# Fitting a nanobody to transcription elongation factor 1 homolog

The surface this nanobody covers on transcription elongation factor 1 homolog has two parts: a loop that offers backbone hydrogen bonds, and a helix that mixes hydrophobic and acidic side chains.

Target sequence: MQYCTDLTTNKALLSDPMARRKSKRKPPPKKKMTGNLDTQFTCPFCNHEKSCDVKMERTRNTGIISCSVCLEEFQTPITYLSEPVDVYSDWIDACEAANQ

Starting nanobody: QVQLQESGGGLVQAGGSLRLSCAASRSDFLILGMNWYRQPPGMQRELVATISYRGSTYYADSVKGRFTISRDRARNTVYLQMNSLKPEDTGVYYCNANIRDRETRELNDYWGQGTQVTVSS

Modelled complex:
């Protein structure tokens, strides 16, 4: 049994891991776009894999990350160079400081 | 280069206890969350216990009350205390953890090589 719930609306988007490891010698393929559904972030509170969604609110210079399973969330300032992984990394840094 | 290293397995009689440990092979890598899985003979691998980086725990119903997952943050080590062992607890126990390189902030998932636990009746 997985953690508390595996059933999440998780944006109701089609998850498609096939975009990895493309083969050689083919006609130019159409781009495969899965968006942020492929983020691989494990929640530091419940340890559920691939449960954390990042929202980059660039007009407000704010990154927001939340777990779809346990609903813990975190936000941090971002710049135009920031990526979702930077928001997650800031969350882990905050958790590390709190664990001291 | 970093590896997860399990230890503490072995042969024990029913009703006995064992304590498994899982640690990263290099101190510059931080264990975040960790899972213990087991693979009984002839069966597929199953989740046994979980501890998150913040310390929340979860246990499979079959081990609740008998197994305790814990961590020692100073030693960067996670433990599985297994009490009141039964023959059906026999299997290879694997640790699986999300690990962070403290310098680069890179994240990777790792599996240990496994440690055999055998509970005789």
């Amino acid at each position: 049994m997985q953690y508390c719930t595996d059933l999440t609306t998780n944006k109701a988007l089609l998850s498609d891991p096939m975009a990895r490891r493309k083969s050689k010698r083919k006609p130019p393929p159409k781009k495969k776009m899965t968006g942020n559904l492929d983020t691989q972030f494990t929640c530091p509170f419940c340890n559920h894999e691939k449960s954390c969604d990042v929202k980059m609110e660039r007009t407000r210079n704010t990154g927001i990350i939340s777990c779809s399973v346990c609903l813990e969330e975190f936000q941090t300032p971002i710049t135009y160079l920031s990526e979702p992984v930077d928001v997650y990394s800031d969350w882990i840094d905050a958790c590390e400081a709190a664990n001291q | 280069q970093v590896q997860l290293q399990e230890s503490g397995g072995g042969l024990v009689q029913a009703g006995g206890s064992l304590r498994l440990s899982c640690a990263a092979s290099r101190s510059d890598f931080l264990i975040l969350g960790m899972n213990w899985y087991r693979q009984p003979p002839g069966m597929q691998r199953e989740l046994v216990a979980t501890i998150s980086y913040r310390g929340s725990t979860y246990y499979a119903d079959s081990v609740k009350g008998r197994f305790t997952i814990s961590r020692d943050r100073a030693r960067n080590t996670v433990y599985l205390q297994m009490n009141s062992l039964k023959p059906e607890d026999t299997g290879v126990y694997y640790c699986n953890a999300n690990i962070r390189d403290r310098e680069t902030r890179e994240l990777n998932d790792y599996w240990g090589q496994g440690t055999q636990v055998t509970v005789s009746s």

The nanobody's second binding loop, CDR2, lies against the target loop at P44 to N47, while CDR3 reaches the helix from Y88 to E96. Numbering is sequential along each chain, with no antibody scheme. All structures and binding effects here are computed, not measured. Each variant mutates the nanobody and is compared with the working design, the best so far.

## 1. What do Y53I, S56D and N96E do?

Predicted affinity falls sharply. In the starting design, Y53 rests on target P44, C95 and E96, S56 hydrogen-bonds to the target's F45 backbone, and N96 grazes target E49. The new carboxylates may suit neither a backbone carbonyl nor a glutamate, but there is no reliable model of the variant to check.

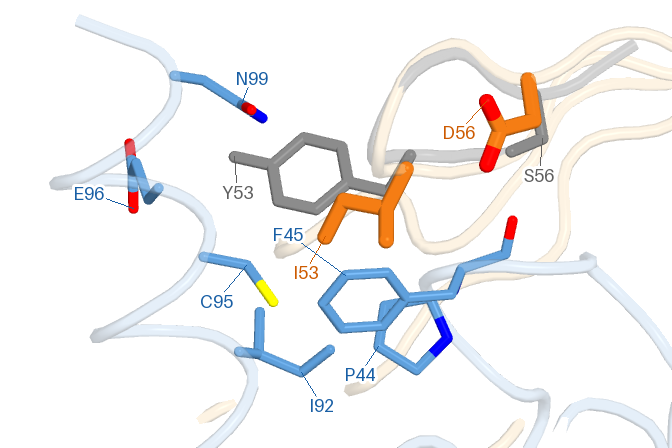
Y53I and S56D overlaid on the earlier pose near target P44, F45 and C95, with old side chains gray, new ones orange and target residues blue. Here and below, any dashes link polar atoms that lie close in one sampled model; the discussion ignores those that don't recur across predictions.

## 2. How do S52M, R54V and R100Q fare?

The trio is predicted to be strongly deleterious. Little S52 hydrogen-bonds to the target backbone at P44 and F45, which methionine's side chain cannot mimic. R54's bond to target N99 and R100's salt bridge to target D93 are also at stake, so the cause is unresolved.

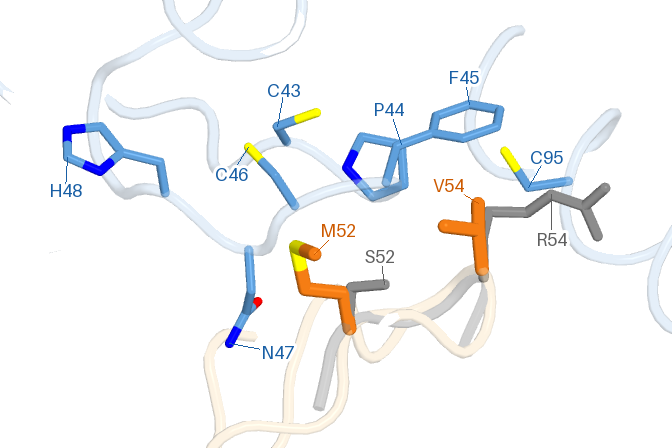
R54V and S52M overlaid near target P44, F45 and N47.

## 3. What about N98G and R100Y?

The modelled interface deteriorates badly. In CDR3, N98 only brushes target T42 and Y88, whereas R100 engages S89, I92 and D93 on the helix. Lost charge or a floppier loop could be responsible.

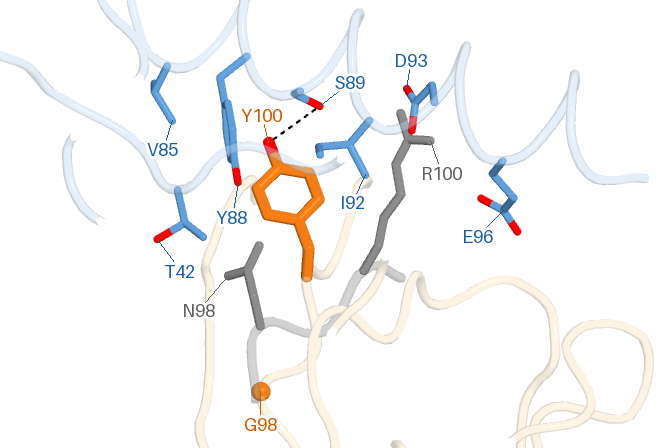
R100Y and N98G near target Y88, S89 and D93.

## 4. What follows from Y53R, R105F and L107N?

The predicted effect is strongly negative. Phenylalanine cannot keep R105's salt bridges to target D90 and D93, and the other mutations put more polar groups where Y53 and L107 lean on target P44 and Y88.

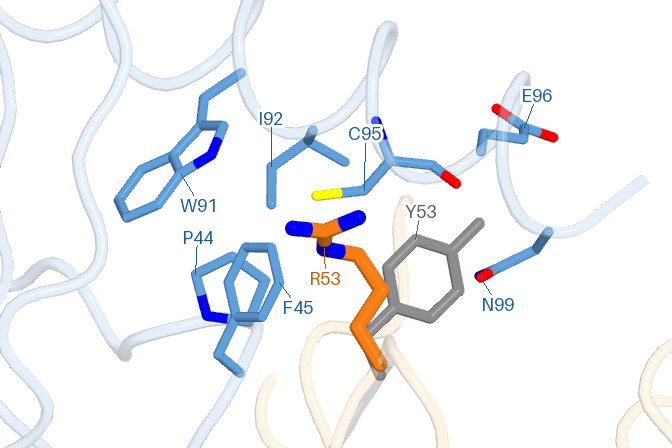
Y53R overlaid near target P44, C95 and E96.

## 5. How do I51N, Y58D and R100N affect binding?

They are predicted to diminish it greatly. I51 and Y58 have little contact with the target, so replacing them may disturb CDR2 itself. Asparagine also lacks the charge that pairs R100 with target D93.

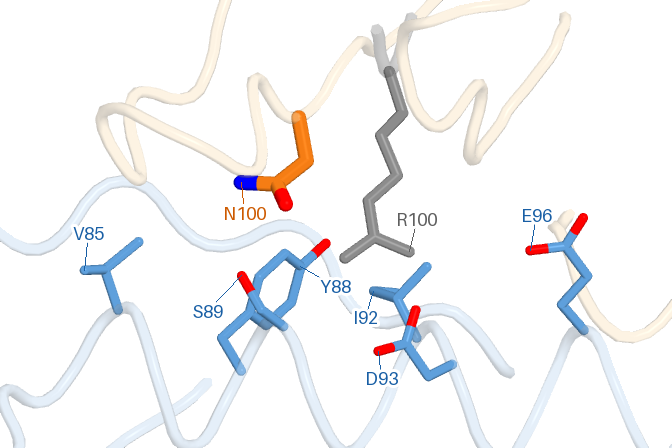
R100N overlaid near target S89, I92 and D93.

## 6. What happens with S56T, R105G and D109S?

Predicted affinity drops steeply. Removing D109's charge beside target E49 should ease repulsion, but glycine erases R105's salt bridges, and threonine may crowd S56's spot at target F45.

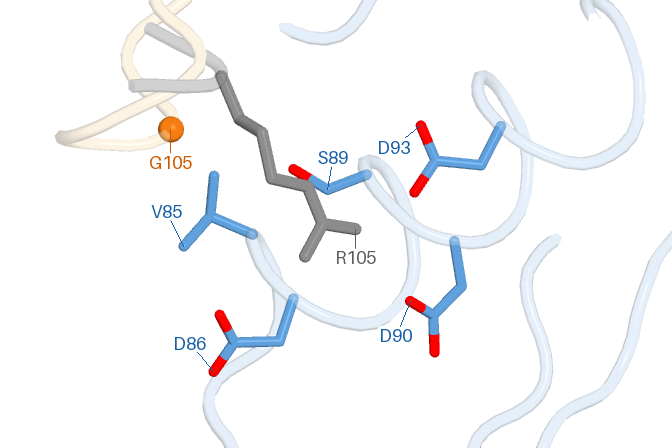
R105G overlaid near target S89, D90 and D93.

## 7. Where do M34H, T50Y and Y53S lead?

Their predicted effect is heavily negative. T50 sits against target N47, where tyrosine may not fit, and serine gives up most of Y53's packing surface. M34 hardly meets the target and probably supports the fold.

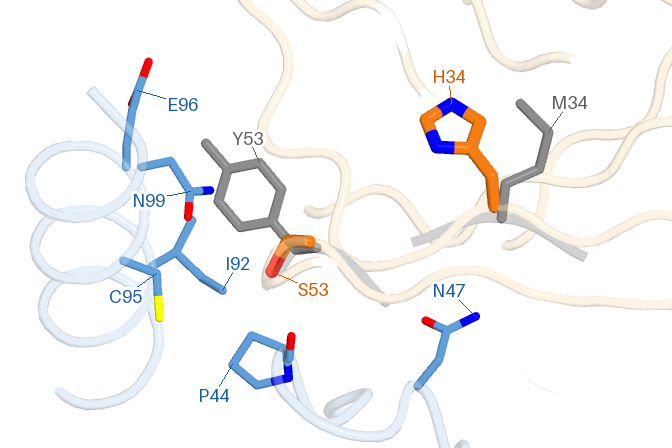
Y53S and M34H overlaid near target P44, N47 and C95.

## 8. What do R54E and Y58G change?

This pair is predicted to be highly deleterious. R54 lies along target P44, F45 and C95, and glutamate would bring negative charge toward an acidic helix. Y58 has no stable contact, though glycine could loosen CDR2.

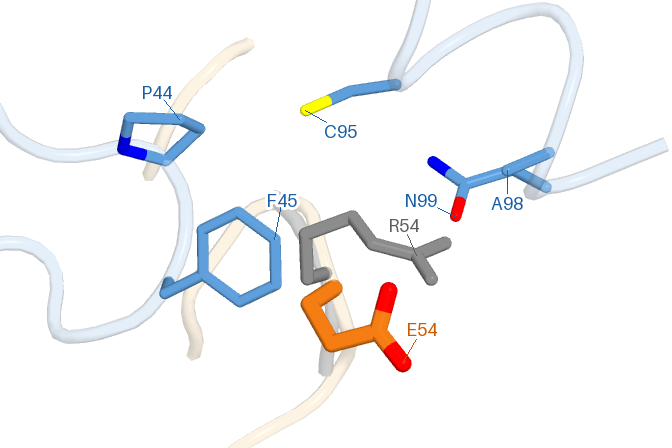
R54E overlaid near target P44, F45 and C95.

## 9. How about S52Y, R54S and Y58F?

The modelled interface deteriorates severely. Tyrosine is probably too bulky for S52's place against the target loop, and serine too short to cover target F45 and C95 as R54 does. The starting nanobody remains the working design.

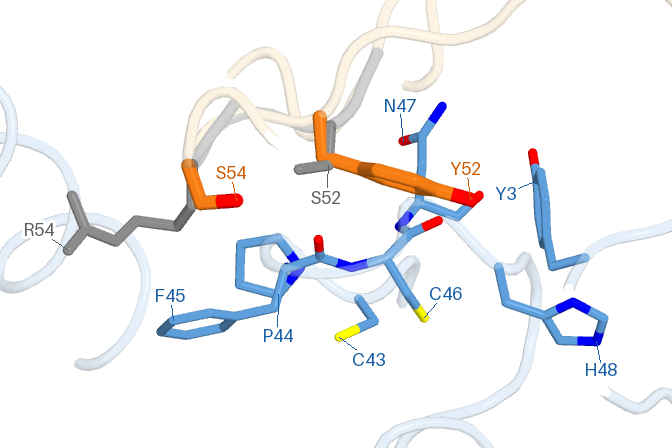
S52Y and R54S overlaid near target P44, F45 and C46.

## 10. What does Y53L do alone?

Predicted affinity rises. Leucine keeps the backbone hydrogen bonds to target P44 and N99 and the packing against P44 and C95. It trades contact with target E96 for I92, plausibly a better hydrophobic match, while nanobody L30 picks up E96. Y53L joins the working design.

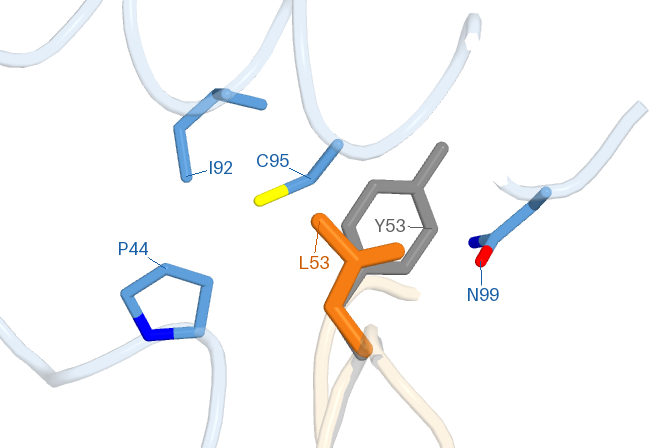
Y53L in the new pose, with target P44, I92, C95 and N99.

## 11. How do S52D and L107I fare?

They are predicted to diminish binding sharply. Aspartate cannot donate hydrogen bonds to the target's P44 and F45 backbone as serine can. Isoleucine may also alter L107's fit against target Y88.

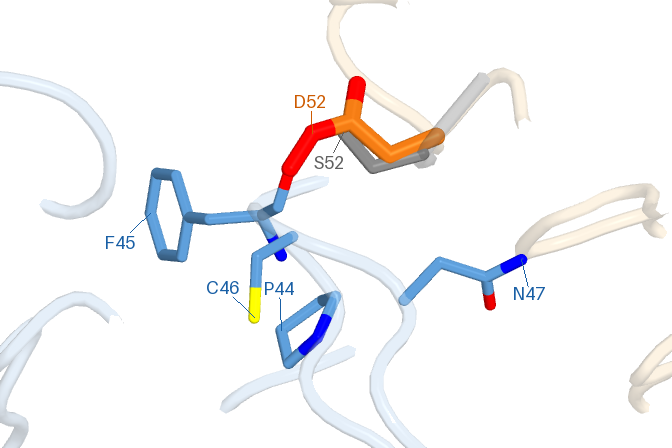
S52D beside target P44, F45, C46 and N47.

## 12. What comes of L32K and Y58V?

Predicted affinity falls a long way. L32, in CDR1, touches target I92, an unpromising neighbour for a charged lysine. The contribution of Y58V cannot be separated out.

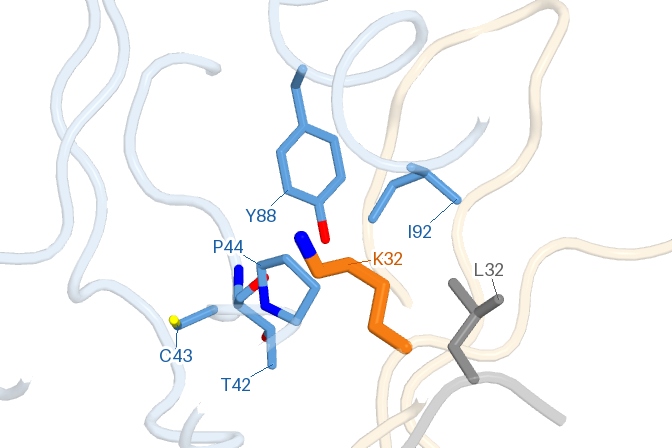
L32K overlaid near target T42, Y88 and I92.

## 13. What does N98G do alone?

It is predicted to be strongly deleterious. N98 merely skims target Y88, so its contacts do not explain the loss.

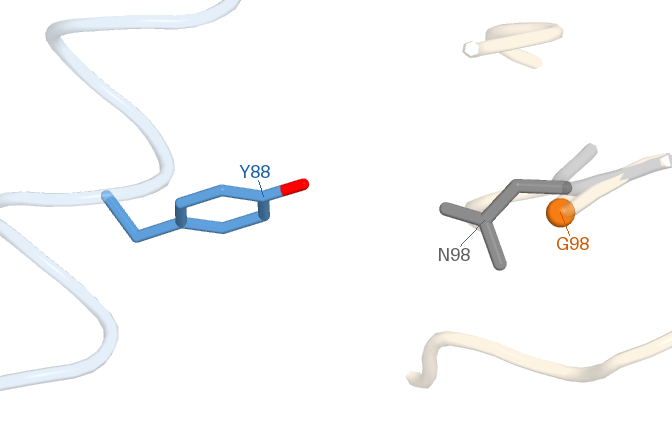
N98G overlaid near target Y88.

## 14. What about L53Y and S56G?

The modelled interface deteriorates markedly, and the nanobody shifts. Restored Y53 lacks leucine's contact with target I92, and glycine loses S56's hydrogen bond to the target's F45 backbone. Both losses may contribute.

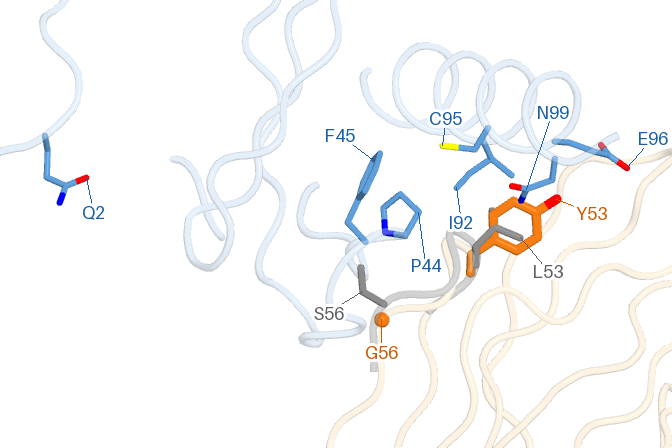
L53Y and S56G near target P44, F45 and I92.

## 15. How does L107E affect binding?

It is predicted to be neutral. In a shifted pose, glutamate still lies against target Y88 and adds a hydrogen bond to it, perhaps offsetting the cost of partly burying a charge. The working design keeps L107.

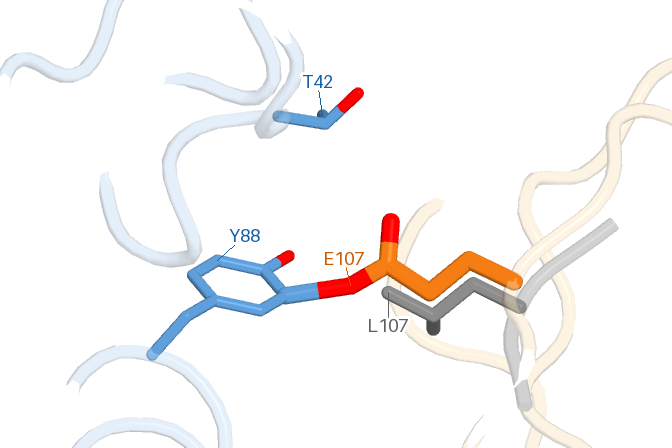
L107E in the new pose, with target T42 and Y88.

## 16. What happens with R54V, R100F and N108Y?

Together they are predicted to boost binding, and all are carried forward. V54 loses arginine's bond to target N99 but keeps the backbone bond to P44 and the packing against P44, F45 and C95. F100 gives up the D93 salt bridge and lays its ring against target V85, Y88 and S89. Y108 finds no lasting partner.

As the pose moves, nanobody L32 reaches target T42, N98 bonds to target N47, and R102 pairs with target D93. S52 loses its contact with target N47, and R105 its bridge to D93. Hydrophobic packing may drive the gain, but no single mutation can claim it. R54V also appeared in variant 2, showing how little a group's result says about each member.

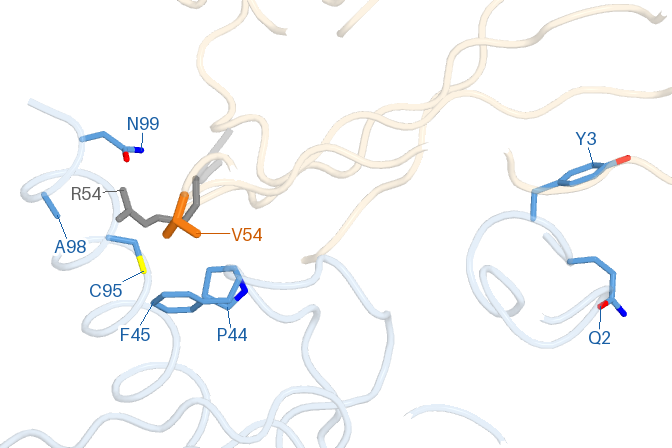
R54V near target P44, F45, C95 and N99.

## 17. What do L30I and L107E change?

The modelled interface improves, and both enter the working design. I30 touches target I92 and E96 as leucine did. With another shift in pose, position 107 leaves target F41 and Y88 to hydrogen-bond with T42's backbone and side chain. That polar site may suit glutamate better than Y88 did in variant 15, though L30I could also contribute.

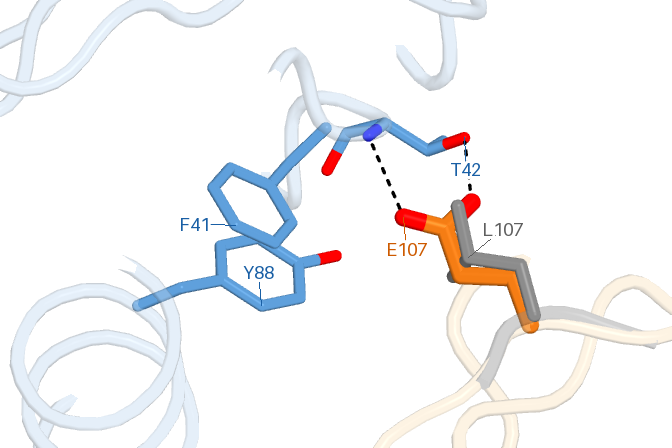
L107E in the new pose, with target F41, T42 and Y88.

## 18. What does N98G do in this setting?

Predicted affinity is about unchanged, and N98 stays. Glycine loses the hydrogen bond to target N47 and the pose adjusts. The contrast with variant 13 suggests that the remodelled interface better tolerates a flexible CDR3.

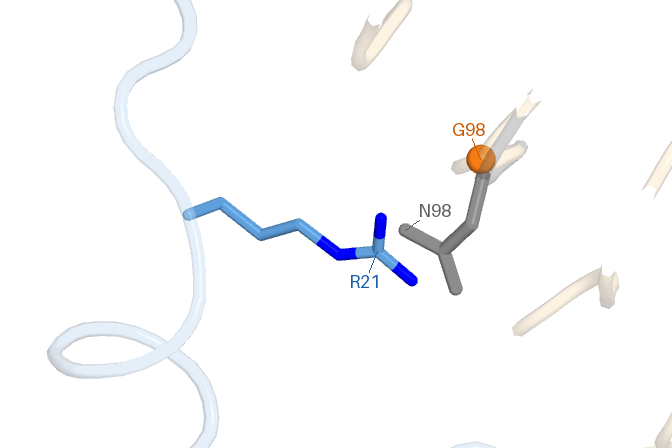
N98G in the new pose, with target R21.

## What this target wants

The best design is variant 17, with predicted binding far better than the start. It carries L30I, Y53L, R54V, R100F, L107E and N108Y.

Final nanobody: QVQLQESGGGLVQAGGSLRLSCAASRSDFIILGMNWYRQPPGMQRELVATISLVGSTYYADSVKGRFTISRDRARNTVYLQMNSLKPEDTGVYYCNANIFDRETREEYDYWGQGTQVTVSS

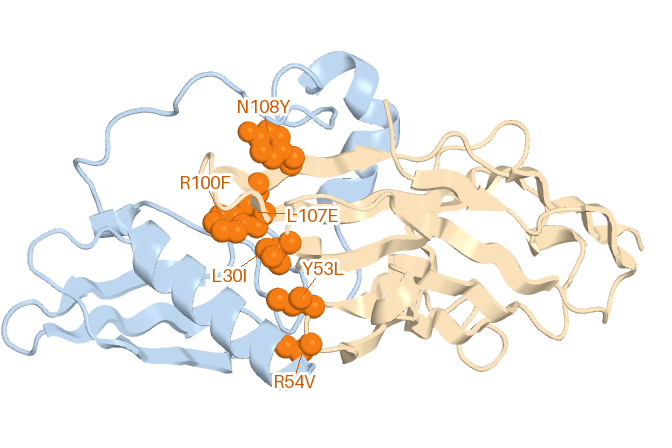
The final complex, with the target pale blue, the nanobody pale orange and mutated side chains as orange spheres.

At the target loop, the predictions favor small hydrogen-bonding side chains at nanobody positions 52 and 56, with aliphatic L53 and V54 covering target P44 and C95. Polar N35 and E107 supply hydrogen bonds to target N47 and T42, respectively.

Along the helix, they favor hydrophobic residues at nanobody positions 30 and 32 against target I92, and an aromatic ring at 100 against target V85 and Y88. Arginines meet the acids: R102 pairs with target D93 and E96, and R105 with target D86.

The predictions disfavor variants with bulk or charge at 52, an acid at 54 or 56, lysine at 32, or no arginine at 105. These warnings come from combined mutations, so they are tentative, and a mutation's predicted effect can change as the interface around it changes.